# Interface variants of a minibinder against serine-threonine kinase receptor-associated protein

The target is serine-threonine kinase receptor-associated protein.

Target sequence: MRPILLQGHERSITQIKYNREGDLLFSVAKDTVTNVWYSVNGERLGTYNGHTGAVWCVDCDWDTKNVLTGSADNSCRLWDCQTGKQLALLETNSAVRTCGFDYSGNIIMFSTDKQMGYQCFLNFFDLRDPQQIGTCT

Starting binder sequence: SEEEEKIVDDAIERIRKQRKELIGDDEEELEKLEKFLKEIRKHLLKVMPALKAAGVNTLKVEPPGAKNPEWSQIAIFANPGGKLPNLVELMKQ

Here is the predicted structure of the unmutated complex.
């Protein structure tokens, strides 16, 4: 079996995640770019653009409908997996280091860097509340 | 454990109070809040053993910032010498 070379990041990749089915691969890097690839052959399917700092974390929901990214630009962003459209922008006071969907896909969870002497802030956001989504964009 | 549940439930009650001040008597929004809190409780309980192992014995709940009062933020206080694992990954397990 030959390794598959993923070309499309100008700087170090910080995280890679598969979707549940294992047919898609998501990569994020310090070059602010998020890429999605076919896992079988490494063909790049698309790019999520919008972050203005290093992207530290990525997650895909259970149904491979949405993608979540967290960045040094003090934001956590939600993307439509298929179209690449940015669905939400969640601004923070410090870099977003980890992020993920809960099992249901209804709640996003993310942590931010140490602020005001604390090691991190753990944040929860309910995607089922359209008002919350609107207020974070 | 019972102590971990108390720590989590204290945080949940603080979030409930903060959100209720913003929601008022809107019964539909209060029902949405309770569903949200039930899910958050499950996630917090999953990480409490790791938090206690790192020396965190209370969860401080900060009010949301002025720009975004509807979302909750939970400040995790760790022992300065303690190291926290990836809490989001633990909650997903």
């Amino acid at each position: 079996m030959r390794p598959i070379l993923l070309q499309g990041h100008e700087r170090s990749i910080t995280q890679i995640k598969y979707n549940r089915e294992g047919d898609l691969l998501f990569s994020v890097a310090k070059d602010t770019v998020t890429n999605v690839w076919y896992s079988v052959n490494g063909e790049r399917l698309g790019t999520y653009n919008g972050h203005t700092g290093a992207v530290w974390c990525v997650d895909c929901d259970w149904d491979t409908k949405n993608v979540l990214t967290g960045s040094a630009d003090n934001s956590c962003r939600l993307w439509d997996c298929q179209t690449g459209k940015q669905l939400a922008l969640l601004e923070t006071n410090s870099a977003v280091r980890t992020c993920g969907f809960d099992y249901s896909g209804n709640i996003i969870m993310f942590s931010t860097d140490k602020q005001m002497g604390y090691q991190c802030f753990l944040n929860f956001f309910d995607l089922r509340d359209p008002q919350q989504i609107g207020t974070c964009t | 454990s019972e102590e971990e549940e108390k720590i989590v439930d204290d945080a949940i009650e603080r979030i409930r109070k903060q959100r209720k001040e913003l929601i008022g008597d809107d019964e539909e929004e209060l029902e949405k809040l309770e569903k949200f809190l039930k899910e958050i409780r499950k996630h917090l309980l999953k990480v409490m053993p790791a938090l206690k192992a790192a020396g965190v014995n209370t969860l401080k709940v900060e009010p949301p910032g002025a720009k975004n009062p509807e979302w909750s933020q939970i400040a995790i206080f760790a022992n300065p010498g303690g190291k926290l694992p990836n809490l989001v990954e633990l909650m997903k397990q």

Every structure here is predicted, and every statement about binding rests on those predictions rather than on measurement.

## The loop at position 70 and the face of helix 2

The first design, E70D/L87T, ranks lower than the starting binder, which remains the template, the best design so far and the one receiving the next edits. Loop residue E70 grazes target Q131 and Q132, whereas the shorter aspartate rests on target F125. In helix 3, threonine exchanges leucine's marginal contact with target C120 for an equally faint one with L122. These small changes do not explain the decline.

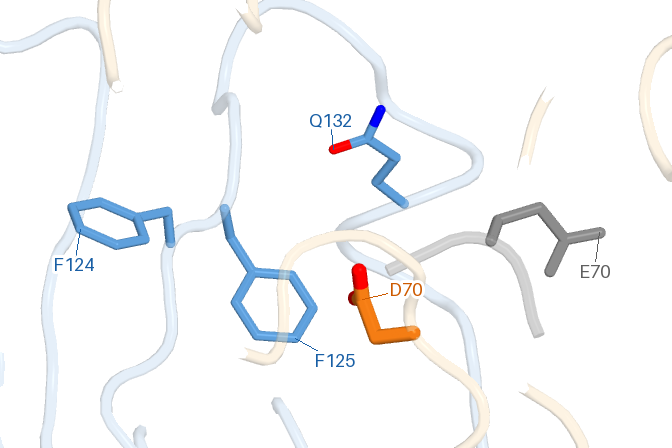
E70D near target F124, F125 and Q132, with the old binder overlaid on the new pose, the old side chain gray, the new one orange and target residues blue. The close-ups each come from a single predicted structure, whose polar contacts are dashed; the text follows the consensus of the predictions, so the two can differ.

F36M/H43W, both in helix 2, ranks far worse. Binder F36 lies against target I107, F124 and D126, of which methionine retains only D126. Tryptophan at 43 reaches target I107 but gives up histidine's hydrogen bond to D102 and its packing on M109. Either the reduced aromatic packing at 36 or the missing polar bond could be responsible.

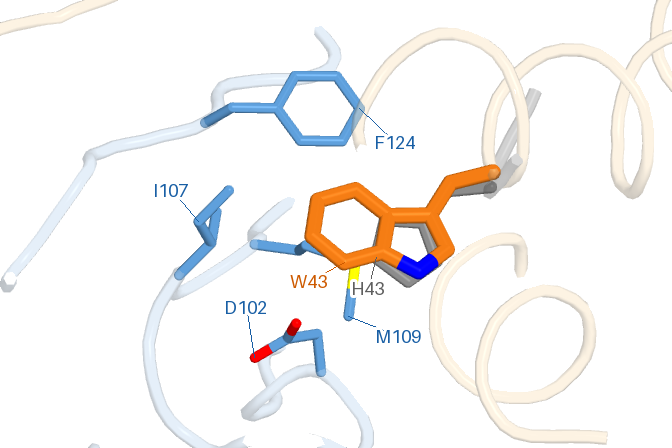
H43W beside target D102, I107, M109 and F124.

H43F/L84S is also strongly disfavored by the calculation. Phenylalanine meets target M109, L122 and F124 but cannot hydrogen-bond to D102, and the small serine at loop position 84 loses target Q119. The binder shifts, and its L44, N86 and V88 shed contacts. Both replacements of H43 remove the same hydrogen bond, suggesting that a ring alone is insufficient, although neither is tested separately.

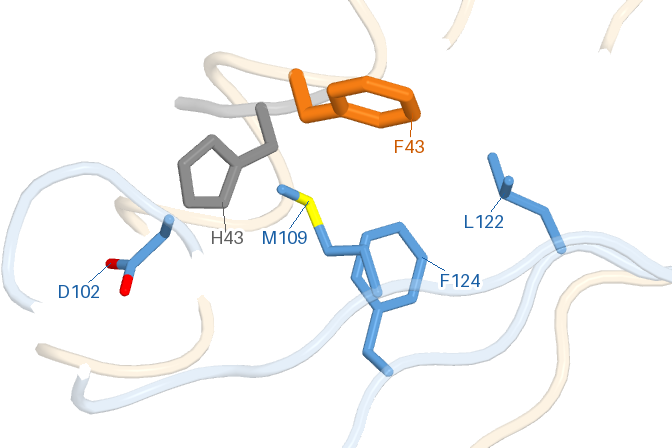
H43F with target D102, M109, L122 and F124.

E70N ranks better and becomes the template. The neutral amide only brushes target F125 and D129, while binder K35 comes to lie against target R128 despite their like charges. Removing a negative charge near the target's acidic D126 and D129 may be the benefit, one that the earlier aspartate would not offer.

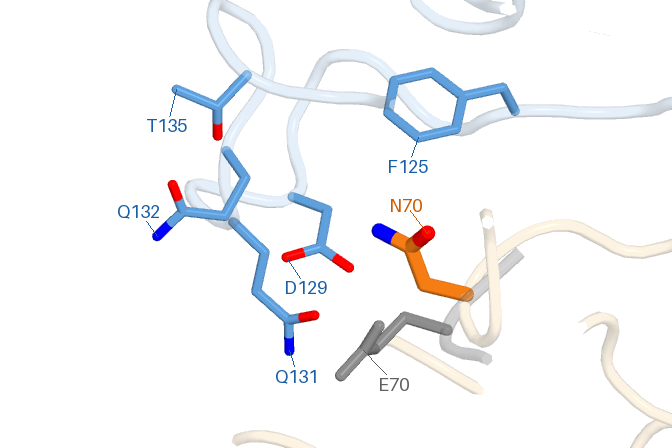
E70N among target F125, D129, Q131, Q132 and T135.

I40W, in helix 2, is expected to be a much weaker binder. Both side chains contact target F124, and binder K35 slips off target R128. The contacts say little about so large a penalty, but the indole may be too bulky for the space isoleucine fills.

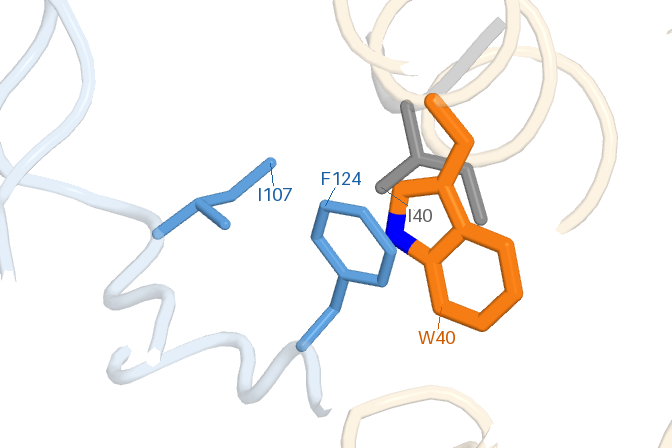
I40W next to target I107 and F124.

I40K/K92R likewise ranks far lower, and the binder can no longer be placed reliably. In the template, I40 touches target F124, and K92 in helix 3 forms a salt bridge with target D59. Arginine conserves that positive charge, so lysine at a hydrophobic position is the likelier cause, though the paired edits leave this uncertain.

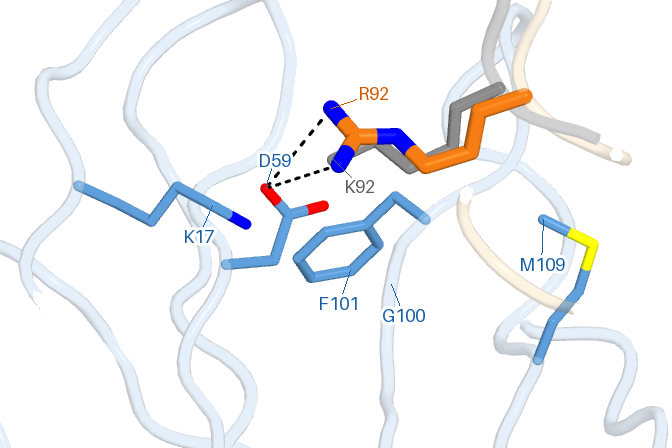
K92R with target K17, D59, G100, F101 and M109.

L44M/G65K is computed to be favorable, and both edits are carried forward. In helix 2, flexible methionine keeps leucine's contact with target F124 and extends to L122. Loop residue G65 has no stable partner, whereas lysine hydrogen-bonds to target N93 and lies against T137. Binder E29 and K32 also take over from E39 and K35 at target R128. Fuller hydrophobic packing, the new loop contacts or both may account for the gain.

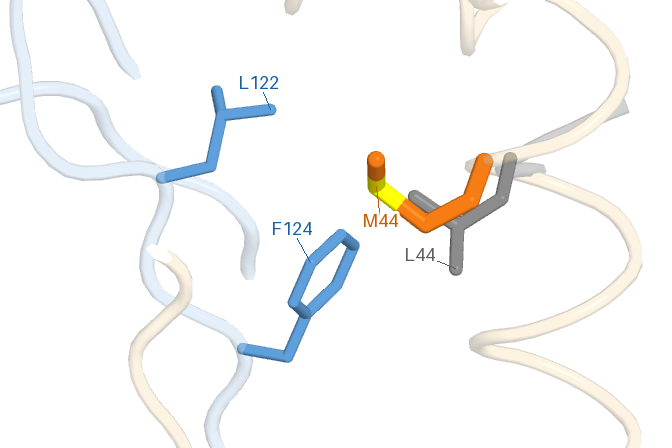
L44M against target L122 and F124.

E39D/S72V ranks higher and becomes the new template. In helix 2, E39 sits near the like-charged target D102, while the shorter aspartate keeps the contact with target I107 and forms a salt bridge with R128. Binder K32 now pairs with target D129, as binder E29 loses its bridge to R128. In strand 2, valine preserves the backbone hydrogen bond to target F124, and its β-branched shape may steady the strand. The two contributions cannot be separated.

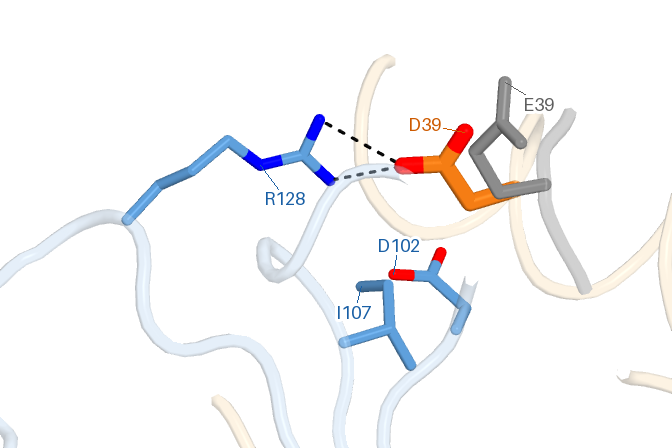
E39D with target D102, I107 and R128.

## Strand 2 and helix 3

E89N ranks about the same as the template and is not kept. This helix 3 glutamate has only a glancing contact with target K17, and asparagine has no lasting partner, so the charge appears dispensable.

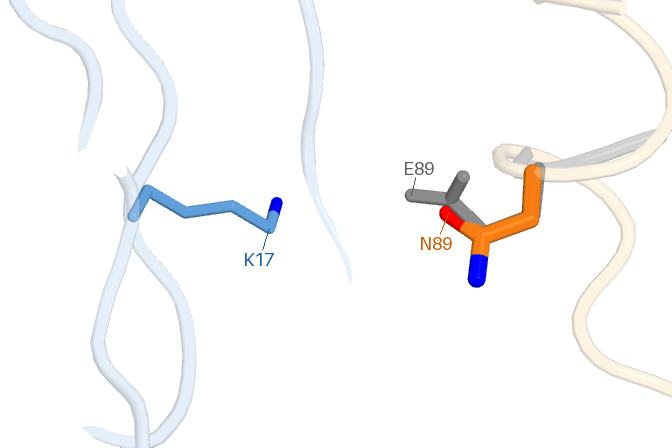
E89N near target K17.

F77L also leaves the ranking essentially unchanged, and the template stands. Leucine rests on target K114 and Q119 just as phenylalanine does, suggesting that this strand 2 position needs no aromatic ring.

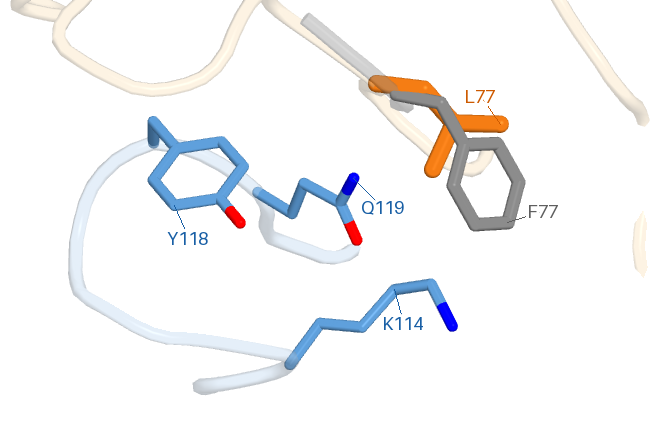
F77L beside target K114, Y118 and Q119.

I76P/V88L is computed to be unfavorable. Binder I76 pairs through its backbone with target C120. Proline, which has no amide hydrogen, loses that bond and most of the contact. In helix 3, leucine meets the same target residues as valine: T98, C99, M109 and F110. Interrupted strand pairing is the simplest explanation, although crowding by the larger leucine remains possible.

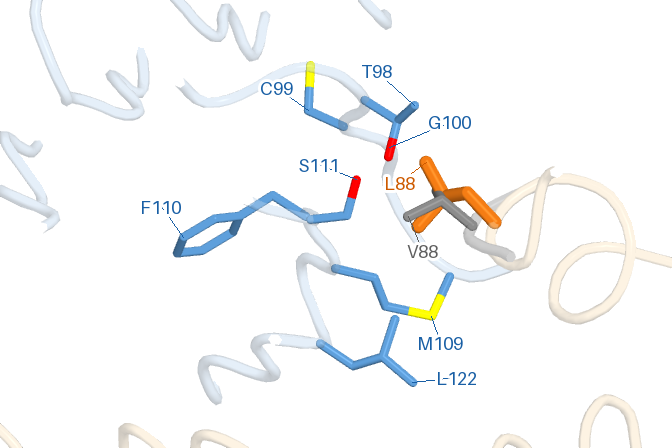
V88L among target T98, C99, G100, M109, F110, S111 and L122.

Q73N/F77Q ranks level with the template and is set aside. The shorter amide at 73 still reaches target F121 and N123, while glutamine at 77 keeps target Q119 but loses K114. Both strand positions seem tolerant of polar side chains.

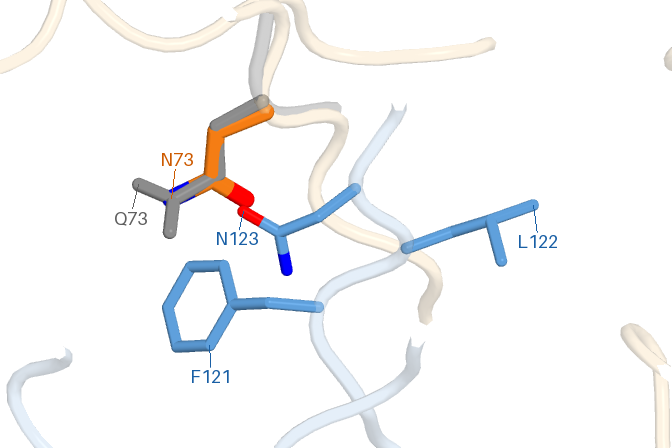
Q73N with target F121, L122 and N123.

W71N/N86D ranks worse. In strand 2, W71 spreads across target L90, T92, F110, F125 and C136 and hydrogen-bonds to N123. Asparagine preserves the hydrogen bond but none of that packing. At loop position 86, aspartate stays on target T98. Loss of the broad indole surface probably matters most, though the added charge may contribute.

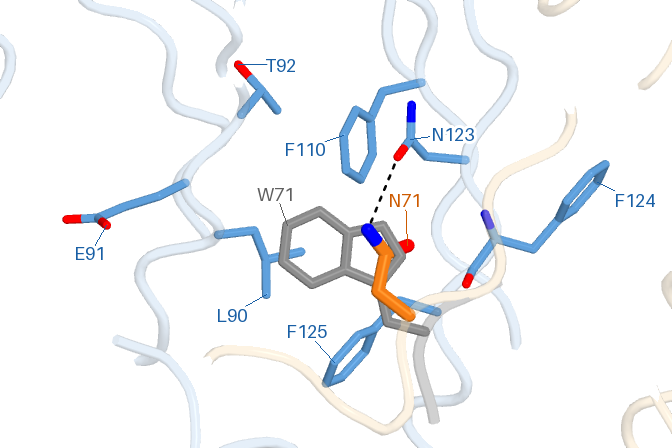
W71N facing target L90, E91, T92, F110, N123, F124 and F125.

## The interface rim and the patch around target M109

D39Y/I76Y is computed to be roughly neutral and is not adopted. Tyrosine at 39 trades the salt bridge to target R128 for packing on Y103 and S104, while retaining I107. Tyrosine at 76, unlike proline, keeps the backbone bond to target C120, and it also touches L122. This fits a need for strand pairing more than for a particular side chain, although opposing effects could cancel.

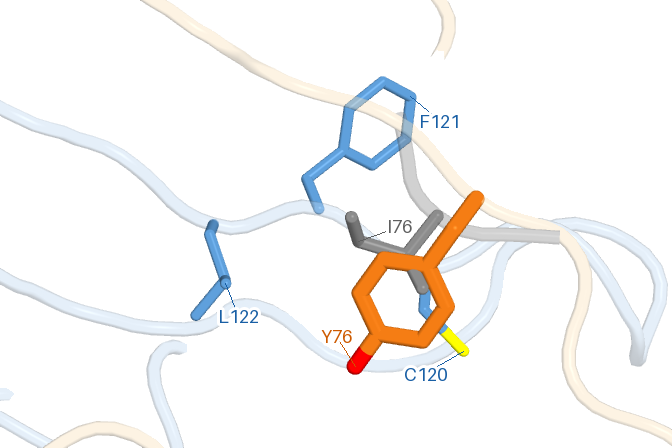
I76Y alongside target C120, F121 and L122.

With E62W/Q73H, the ranking is again about the same and the template is retained. Tryptophan in strand 1 adds target M116 and Y118 to glutamate's contact with F121. Histidine hydrogen-bonds to target N123 but loses glutamine's packing there and on F121. Binder K65 also loses the salt bridge it makes to target E91 in the template, so gains and losses may balance.

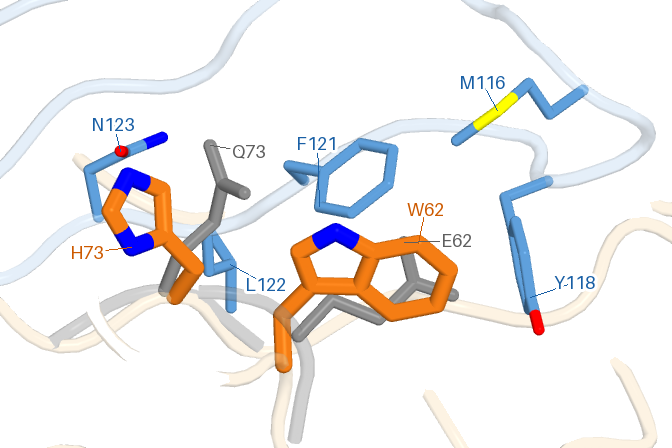
Q73H and E62W with target M116, Y118, F121, L122 and N123.

A78V/M91H is expected to be a weaker binder. At loop position 78, valine keeps the backbone bond to target Y118 but not alanine's packing. In helix 3, M91 spans target M109, L122 and F124, whereas histidine reaches only M109. A rigid, polar ring plausibly suits this hydrophobic patch less well, though neither edit is isolated.

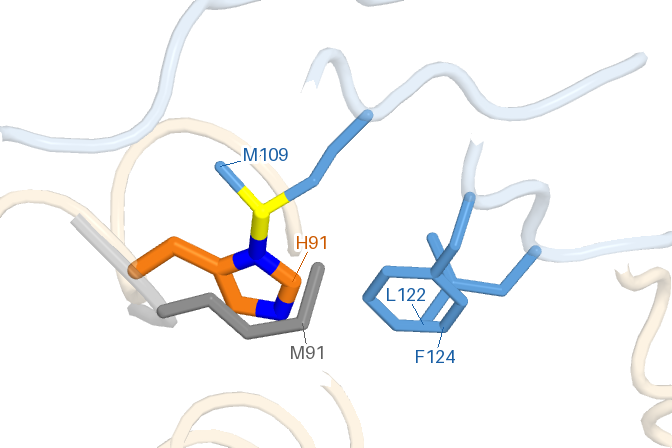
M91H at target M109, L122 and F124.

D39N makes no appreciable difference to the ranking, and aspartate is retained. Asparagine stays on target I107 without the salt bridge to R128, which pairs with binder E29 instead. The bridge from position 39 therefore seems replaceable, which cautions against crediting it for the E39D/S72V gain.

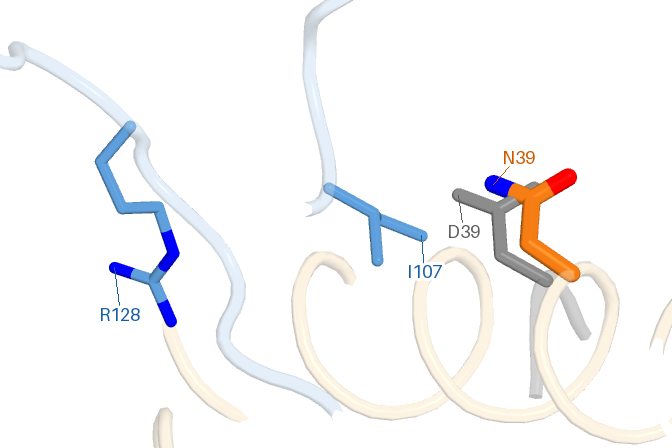
D39N beside target I107 and R128.

## The whole interface

The best design overall carries E39D/L44M/G65K/E70N/S72V. It ranks far better than the starting binder, and its interface is predicted with confidence.

Final binder sequence: SEEEEKIVDDAIERIRKQRKELIGDDEEELEKLEKFLKDIRKHMLKVMPALKAAGVNTLKVEPPKAKNPNWVQIAIFANPGGKLPNLVELMKQ

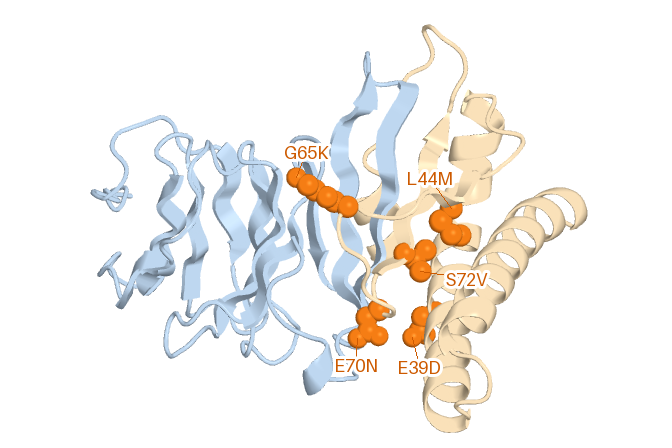
The final complex, with the target pale blue, the binder pale orange and side chains that differ from the start as orange spheres.

The predictions favor a binder that covers the target's hydrophobic I107, M109, L122 and F124 with closely fitting side chains: phenylalanine at 36, isoleucine at 40, methionine at 44 and 91, and valine at 88. Histidine at 43 combines packing with a hydrogen bond to target D102. Alongside, binder positions 70, 72, 74, 76 and 78 pair backbone to backbone with the target stretch from D126 to Y118. The favored strand has neutral asparagine just before it at 70, a large aromatic at 71 and valine at 72. Binder lysines 65 and 92 meet the acidic target E91 and D59.

Binder positions 39, 62, 73, 77 and 89 appear more permissive. The calculation most directly disfavors excess bulk at 40. On the less certain evidence of paired edits, it also disfavors charge at 40, proline within the paired strand, loss of the aromatic surface at 36 or 71, a polar ring at 91, and replacements at 43 that abandon the hydrogen bond to target D102.